The target was a TfoX N-terminal domain-containing protein from Chloroflexota, possibly a single domain of it: MPEMPKFTKSSAEVVERFRAALDRHAAPDLVLKPMFGYQCAWINGNMATGLFADEWWVRVSEPDRDALLALPGAHPFEPMPGRSMGRYVVLPPDVAAGTADLDAWLTKAFEFTRSMPPKVK

The starting binder was a 118-residue nanobody: EVQLVESGGGLVQPGGSLRLSCAASGYTKKILSMGWYRQAPGKGREFVAAIRRDGRTIYADSVKGRFTISRDNSKNTVYLQMNSLRAEDTAVYYCAAADKLSAKGRYWGQGTQVTVSS

Predicted starting complex, target first:
Amino acid sequence: MPEMPKFTKSSAEVVERFRAALDRHAAPDLVLKPMFGYQCAWINGNMATGLFADEWWVRVSEPDRDALLALPGAHPFEPMPGRSMGRYVVLPPDVAAGTADLDAWLTKAFEFTRSMPPKVK
Amino acid sequence: EVQLVESGGGLVQPGGSLRLSCAASGYTKKILSMGWYRQAPGKGREFVAAIRRDGRTIYADSVKGRFTISRDNSKNTVYLQMNSLRAEDTAVYYCAAADKLSAKGRYWGQGTQVTVSS
């Protein structure tokens, strides 16, 4: 029989780390709005970064996606098994647990998202 | 509620300078960040610069090195010093503030016109 995808709750630790990171990058155009119960940060109606269970994904330019995927522990964001989402990449766990490298990738994600056309719906 | 009032817009020649001011009033002690956005005719609103409560600043690539955002905490006022102005900087400039990360904590001014023309 078919099984529904399981949406595991994000740990309190990773949620706290995600919110602390958004505080470090706060600007009037950066909005925290949950998606399917997971933390997600938006700029101009476009998703920039978020959580899926304990995984922390970012949306970046294609060159930055390629650079990020070259790091050990990074992988394409696949919220449904076998269905990756284009320029969305899950950060390596050691990057997501750090500060300097995490902030560098978040900066790239926010710069890319600010360059995208706004979504109004 | 927070109210924002911009001032300092005007007409200036290319290469010139202007200083925009944004005075915040109301429940300002909870403001996390303030920033400047601009909108040219027929275009969407574009990020220019932001400043956090702790003083950290962020700039759009198109204005880095020419524009400086700063804050006077004693007056709850944020400034945008615009140097080396170009025709493409012509827009209505809006001040914005956020008092939380959710969408409902956003406040906008009425805008001030900046026109860069010969």

The site ran from target Leu22 to Leu32, covering a helix end, a loop and the start of a strand, with target Arg114 alongside. The binder met it with its three CDR loops and framework residues Tyr37 and Phe47. Numbering is sequential along each chain and follows no antibody scheme. All structures and outcomes were predicted, not measured. Each trial was compared with the reference, the best design up to that point.

Trial 1 changed binder Ala98, a CDR3 residue resting against target Pro28, to Pro. The replacement greatly loosened the predicted grip, and no reliable complex emerged. Proline, which is rigid and lacks a backbone NH, may have distorted the base of CDR3.

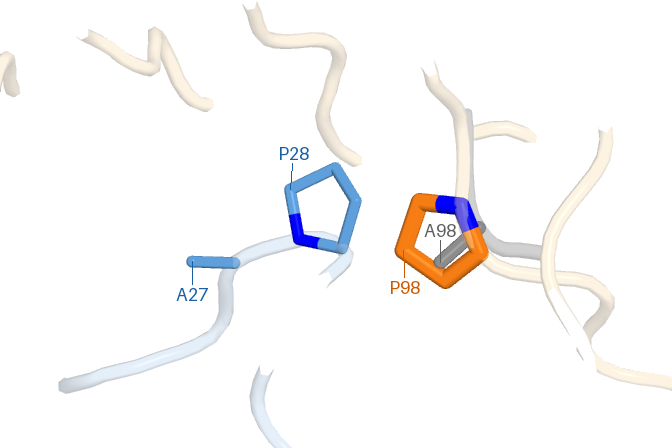
Ala98 to Pro, overlaid on the reference pose, with the old side chain gray, the new one orange and target Ala27 and Pro28 blue. In every panel, a dashed line is a polar contact in that particular model; the text goes by what most predictions agree on, which may be fewer bonds.

Trial 2 combined binder Ala50 to His, Leu101 to Tyr and Arg106 to His. Ala50 had touched target Ala27, Leu101 target Leu22 and Leu32, and Arg106 target Pro28 and Leu30. Together the replacements produced much looser predicted binding. No dependable pose remained, and the blame could not be apportioned.

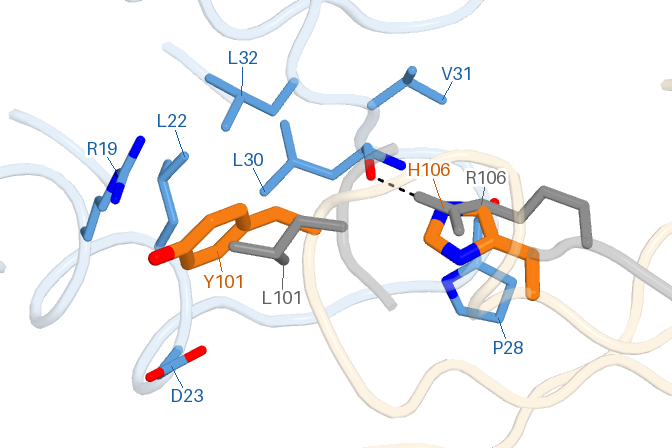
Leu101 to Tyr and Arg106 to His, near target Leu22, Pro28, Leu30 and Leu32.

Trial 3 changed binder Arg52 to Tyr in CDR2. The arginine had formed a salt bridge and a hydrogen bond with target Asp23. The variant was predicted to bind less readily. Tyrosine lay against target His25 and Ala26, and new contacts elsewhere apparently did not make up for the lost polar bonds.

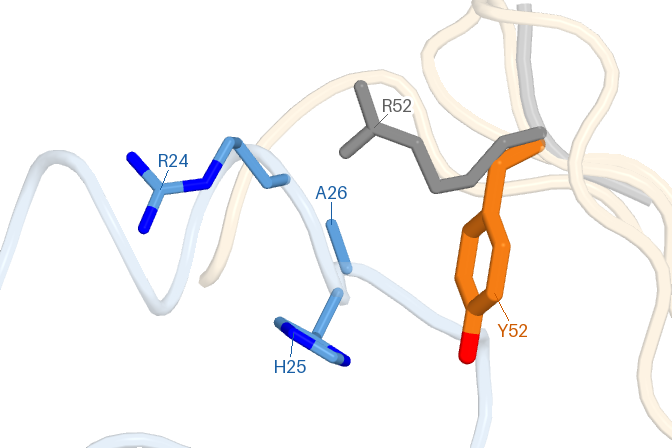
Arg52 to Tyr near target Arg24, His25 and Ala26, with the reference overlaid on the new pose.

Trial 4 changed binder Arg106 to Ser. This CDR3 arginine had leaned on target Pro28 and hydrogen-bonded to its backbone and that of Leu30. The modelled grip loosened. Serine kept only the bond to Pro28, probably being too short to span both positions.

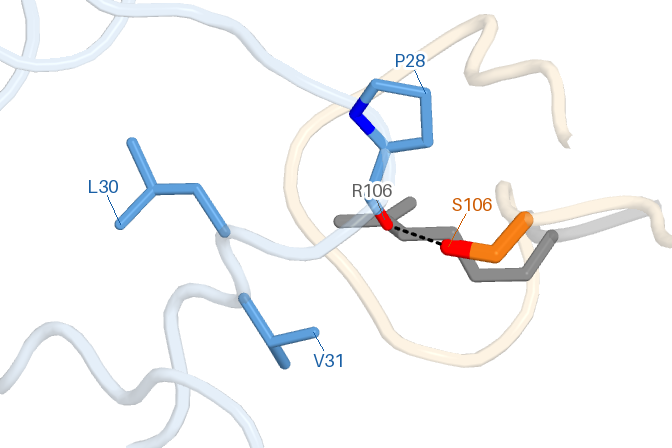
Arg106 to Ser, with target Pro28, Leu30 and Val31.

Trial 5 changed binder Ala50, in CDR2 against target Ala27, to Gly. This produced looser computed binding. Glycine made no lasting contact, suggesting that even one methyl group supplied useful packing.

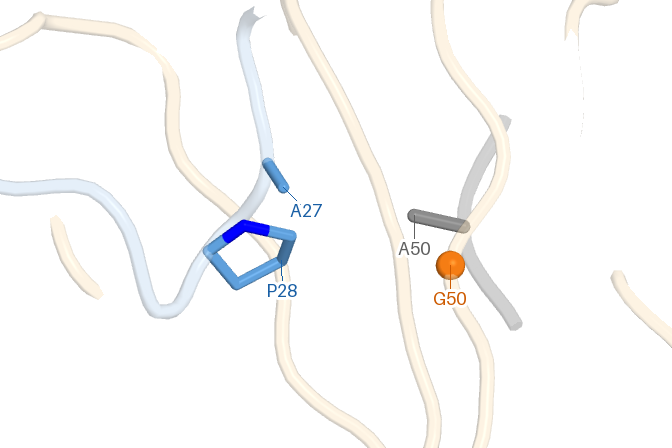
Ala50 to Gly, with target Ala27 and Pro28.

Trial 6 changed binder Ile58 to Val in CDR2, where isoleucine had grazed target His25, Ala26 and Arg114. The variant was predicted to bind more readily and became the reference. Valine had no persistent contact, but binder Arg52 now bonded to the backbone of target Arg24, His25 and Ala26, so the gain may have been indirect.

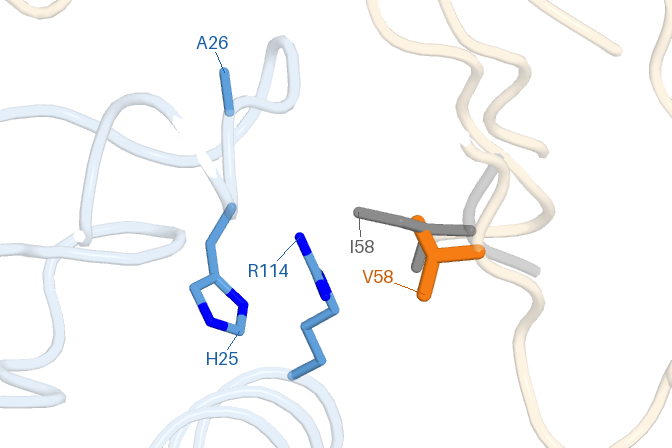
Ile58 to Val, with target His25, Ala26 and Arg114.

Trial 7 changed binder Val58, which had no steady partner on the target, to Asn. The predicted grip loosened sharply. Asparagine only brushed target His25 and Ala26, perhaps leaving its amide partly shielded from water without compensating hydrogen bonds in this setting.

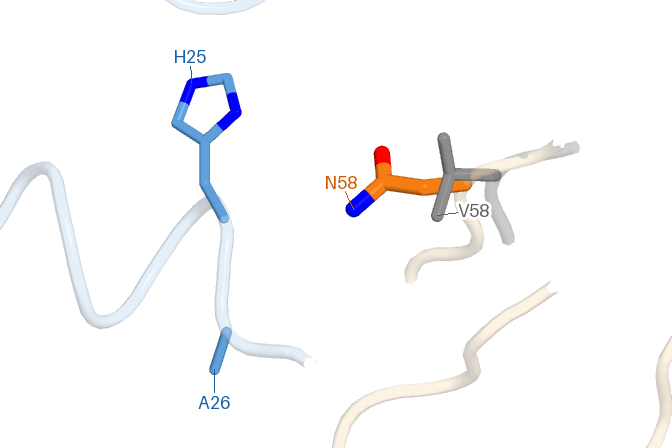
Val58 to Asn, with target His25 and Ala26.

Trial 8 changed binder Lys104, a CDR3 residue without sustained target contact, to Pro. The result was much looser predicted binding, with no trustworthy pose. The contacts did not explain this loss.

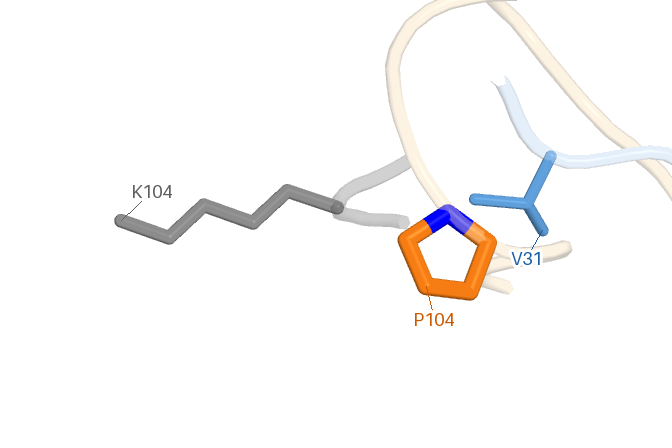
Lys104 to Pro, overlaid on the reference pose near target Val31.

Trial 9 changed binder Arg56 to Lys. The CDR2 arginine had lain against target Arg24 and hydrogen-bonded to its backbone. The variant was expected to bind far less readily. Lysine held neither contact, suggesting that positive charge could not substitute for arginine's reach and multiple hydrogen-bond donors.

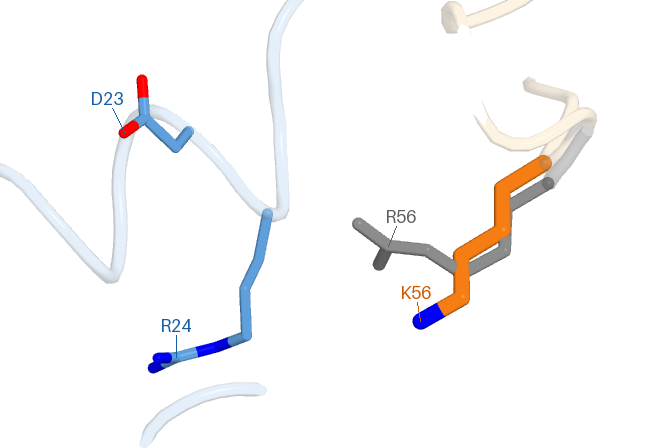
Arg56 to Lys, with target Asp23 and Arg24.

Trial 10 combined binder Ser33 to Ala, Arg52 to His and Arg106 to Ser. Ser33 had touched target Ala26 and Ala27, while both arginines had bonded to the target backbone. The modelled grip loosened greatly. Ala33 and Ser106 made only glancing contacts, and His52 had one backbone partner, target Asp23, in place of the stretch from Arg24 to Ala26. The combined losses probably outweighed packing gained elsewhere.

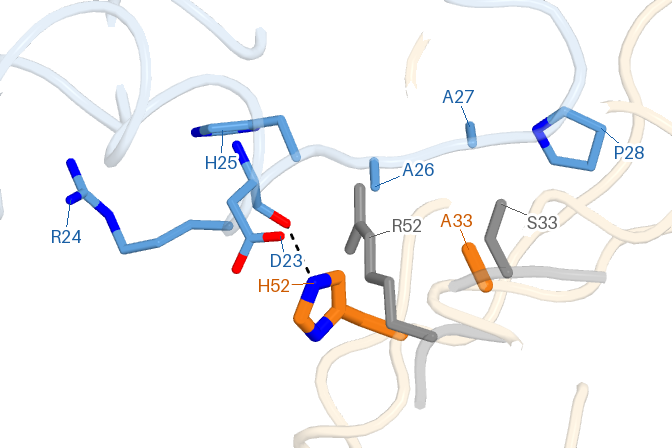
Arg52 to His and Ser33 to Ala, with target Asp23 through Pro28.

Trial 11 changed binder Leu101 to His. This CDR3 leucine had packed against target Leu22 while its backbone paired with that of target Leu32. Computed binding was much looser, and the binder could not be placed reliably. A polar ring likely suited this hydrophobic patch poorly.

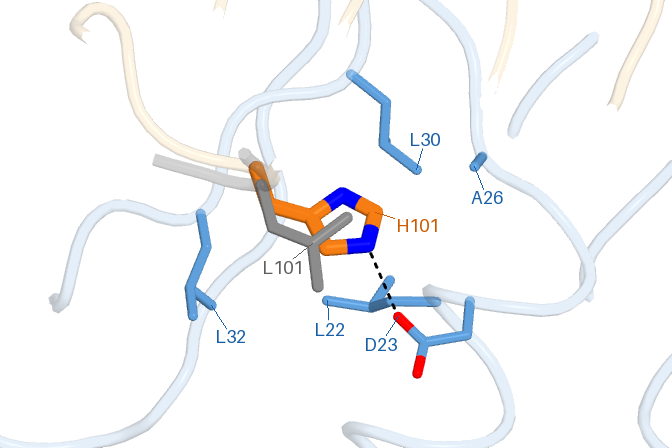
Leu101 to His, near target Leu22, Leu30 and Leu32.

Trial 12 changed binder Ser33, in CDR1 against target Ala26 and Ala27, to Asn. The variant was predicted to bind less readily, although asparagine also reached target Pro28 and binder Arg52 gained a bond to the backbone of target Asp23. An unpaired amide among nonpolar side chains may have been costly.

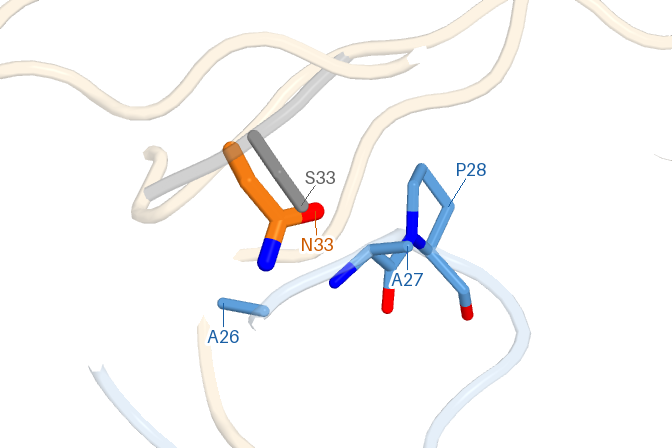
Ser33 to Asn, with target Ala26, Ala27 and Pro28.

Trial 13 changed binder Gly35, a CDR1 residue just within reach of target Pro28, to Val. The predicted grip loosened severely, leaving no credible complex. There was probably too little room beside the proline for a branched side chain.

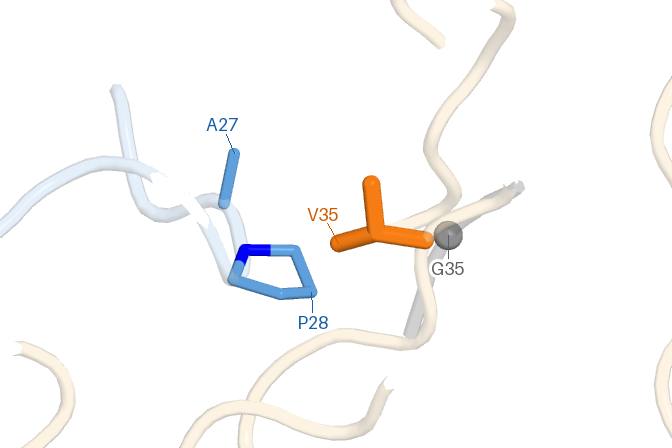
Gly35 to Val, overlaid on the reference pose near target Ala27 and Pro28.

Trial 14 combined binder Ser33 to Ile, Val58 to Asn and Lys104 to Pro. Of the old residues, only Ser33 had steady contacts, with target Ala26 and Ala27. The set produced tighter predicted binding and was carried forward whole. Ile33 covered target Ala26, Ala27 and Pro28, and Asn58 hydrogen-bonded to the backbone of target His25 and Ala26, while Pro104 had no regular partner. Binder Arg52 recovered its salt bridge with target Asp23 but lost its bond to target Arg24. Asn58 and Pro104 had each been strongly unfavorable alone, so their effects depended on context. Nonpolar packing by Ile33 may have positioned the target loop for Asn58, but Ile33 was never tested separately.

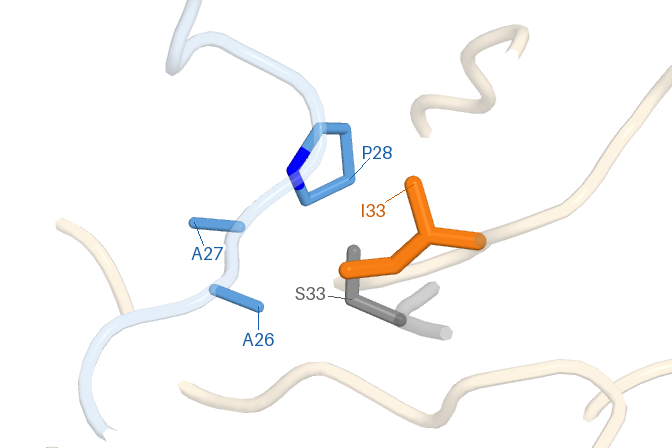
Ser33 to Ile, with target Ala26, Ala27 and Pro28.

Trial 15 changed binder Gly35, still grazing target Pro28, to Met. The variant was expected to bind far less readily and had no well-defined pose. A flexible side chain thus fared like the branched one, again suggesting a lack of space.

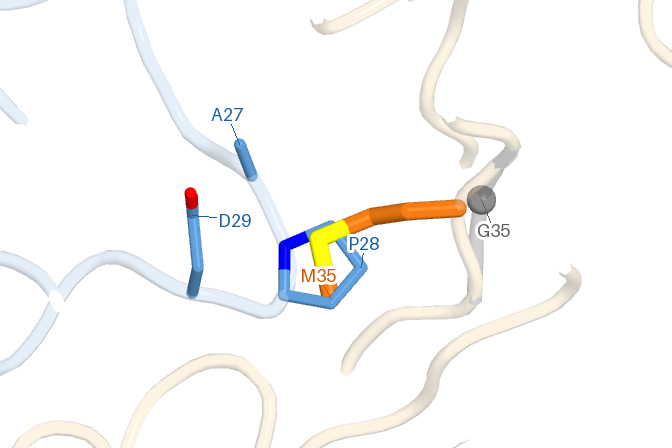
Gly35 to Met, overlaid on the reference pose near target Ala27, Pro28 and Asp29.

Trial 16 combined binder Arg52 to Leu, Leu101 to Ile and Ser102 to Glu. Arg52 had paired with target Asp23, Leu101 had contacted target Leu30 and Leu32, and Ser102 had brushed the latter. The computed grip loosened greatly, with no reliable complex. Loss of the salt bridge was a plausible cause, though it was not isolated.

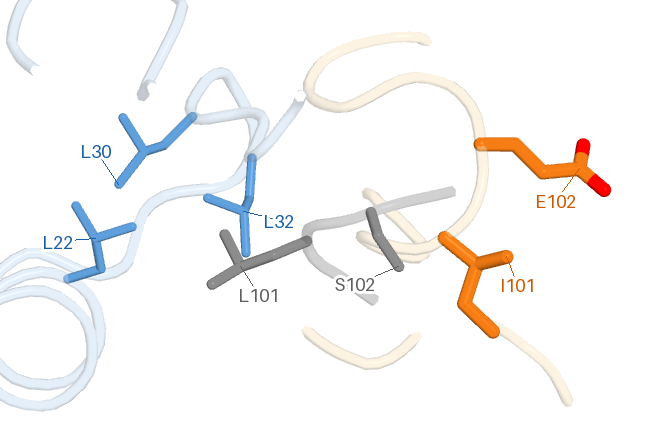
Leu101 to Ile and Ser102 to Glu, overlaid on the reference pose near target Leu22, Leu30 and Leu32.

Trial 17 combined binder Met34 to Leu, Gly35 to Val and Arg52 to His. The first two had lightly touched target Pro28, and the third had paired with target Asp23. Predicted binding was much looser and the pose uncertain. Crowding at position 35, the missing salt bridge or both could have contributed.

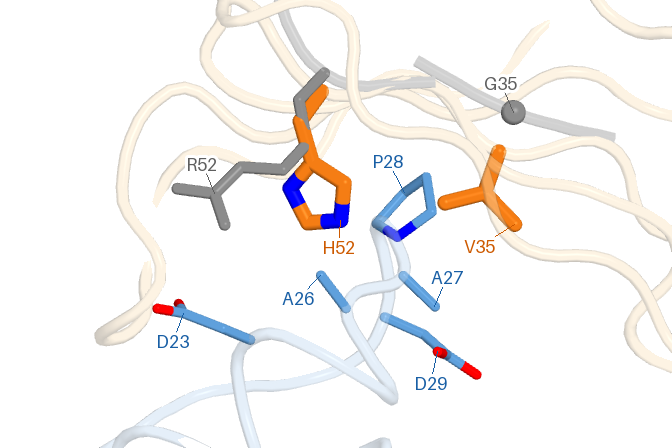
Arg52 to His and Gly35 to Val, overlaid on the reference pose near target Asp23 and Ala26 through Asp29.

Trial 18 combined binder Lys100 to Ser, Leu101 to Ile and Pro104 to Ser. Only Leu101 had consistently engaged the target, at Leu30 and Leu32. The variant was predicted to bind about as before and was not kept. Ile101 retained the backbone pairing and packed against target Leu22, Val31 and Leu32, while neither serine made lasting contact. Another aliphatic side chain therefore appeared acceptable at 101, at least in this combination.

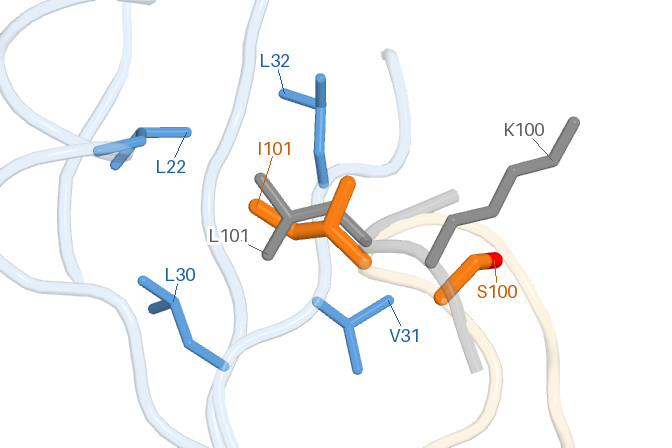
Leu101 to Ile and Lys100 to Ser, with target Leu22, Leu30, Val31 and Leu32.

Trial 19 changed the binder's own Leu32, a CDR1 residue with no stable target contact, to Asp. The replacement improved the predicted grip and was kept. Aspartate likewise found no steady partner, although binder Ala50 regained its packing against target Ala27. Any benefit was presumably indirect.

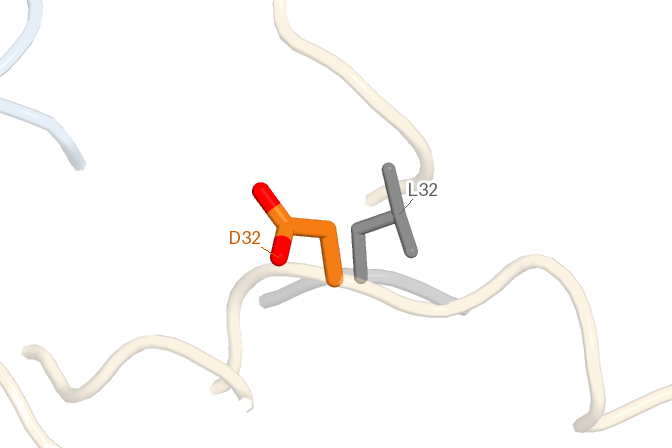
Binder Leu32 to Asp, with no target residue close enough to be drawn.

The best design carried Leu32 to Asp, Ser33 to Ile, Ile58 to Asn and Lys104 to Pro. It had a confidently modelled interface and was predicted to bind far better than the starting binder. Its sequence was: EVQLVESGGGLVQPGGSLRLSCAASGYTKKIDIMGWYRQAPGKGREFVAAIRRDGRTNYADSVKGRFTISRDNSKNTVYLQMNSLRAEDTAVYYCAAADKLSAPGRYWGQGTQVTVSS

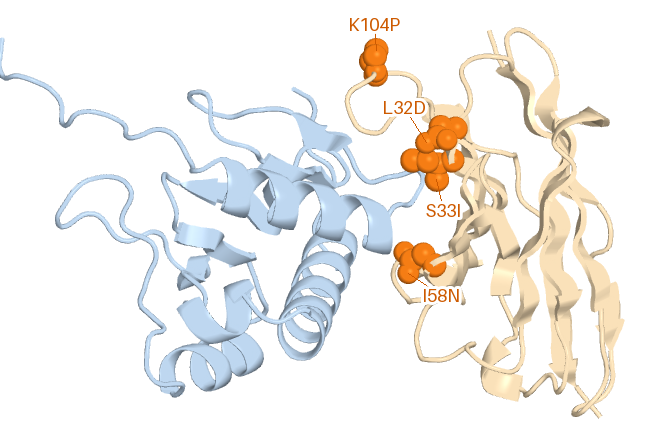
The final complex, with the target pale blue, the binder pale orange and side chains that differ from the start as orange spheres.

Overall, the predictions favored close nonpolar packing around target Ala27 and Pro28, provided by binder Ile33 and Phe47 and the small Ala50, Ala96 and Ala98, with Gly35 apparently leaving room. Binder Tyr37, never varied, hydrogen-bonded to target Asp29. At the helix end they favored arginines at binder positions 52 and 56, both finally paired with target Asp23, with Asn58 bonding to the target backbone, an arrangement that first appeared alongside Ile33 and Pro104. Toward the strand they favored the long reach of binder Arg106 and an aliphatic residue at 101, its backbone paired with target Leu32. They disfavored added bulk at binder position 35, proline at 98, glycine at 50, asparagine at 33, histidine at 101 and every tested replacement of the three interface arginines, even by lysine.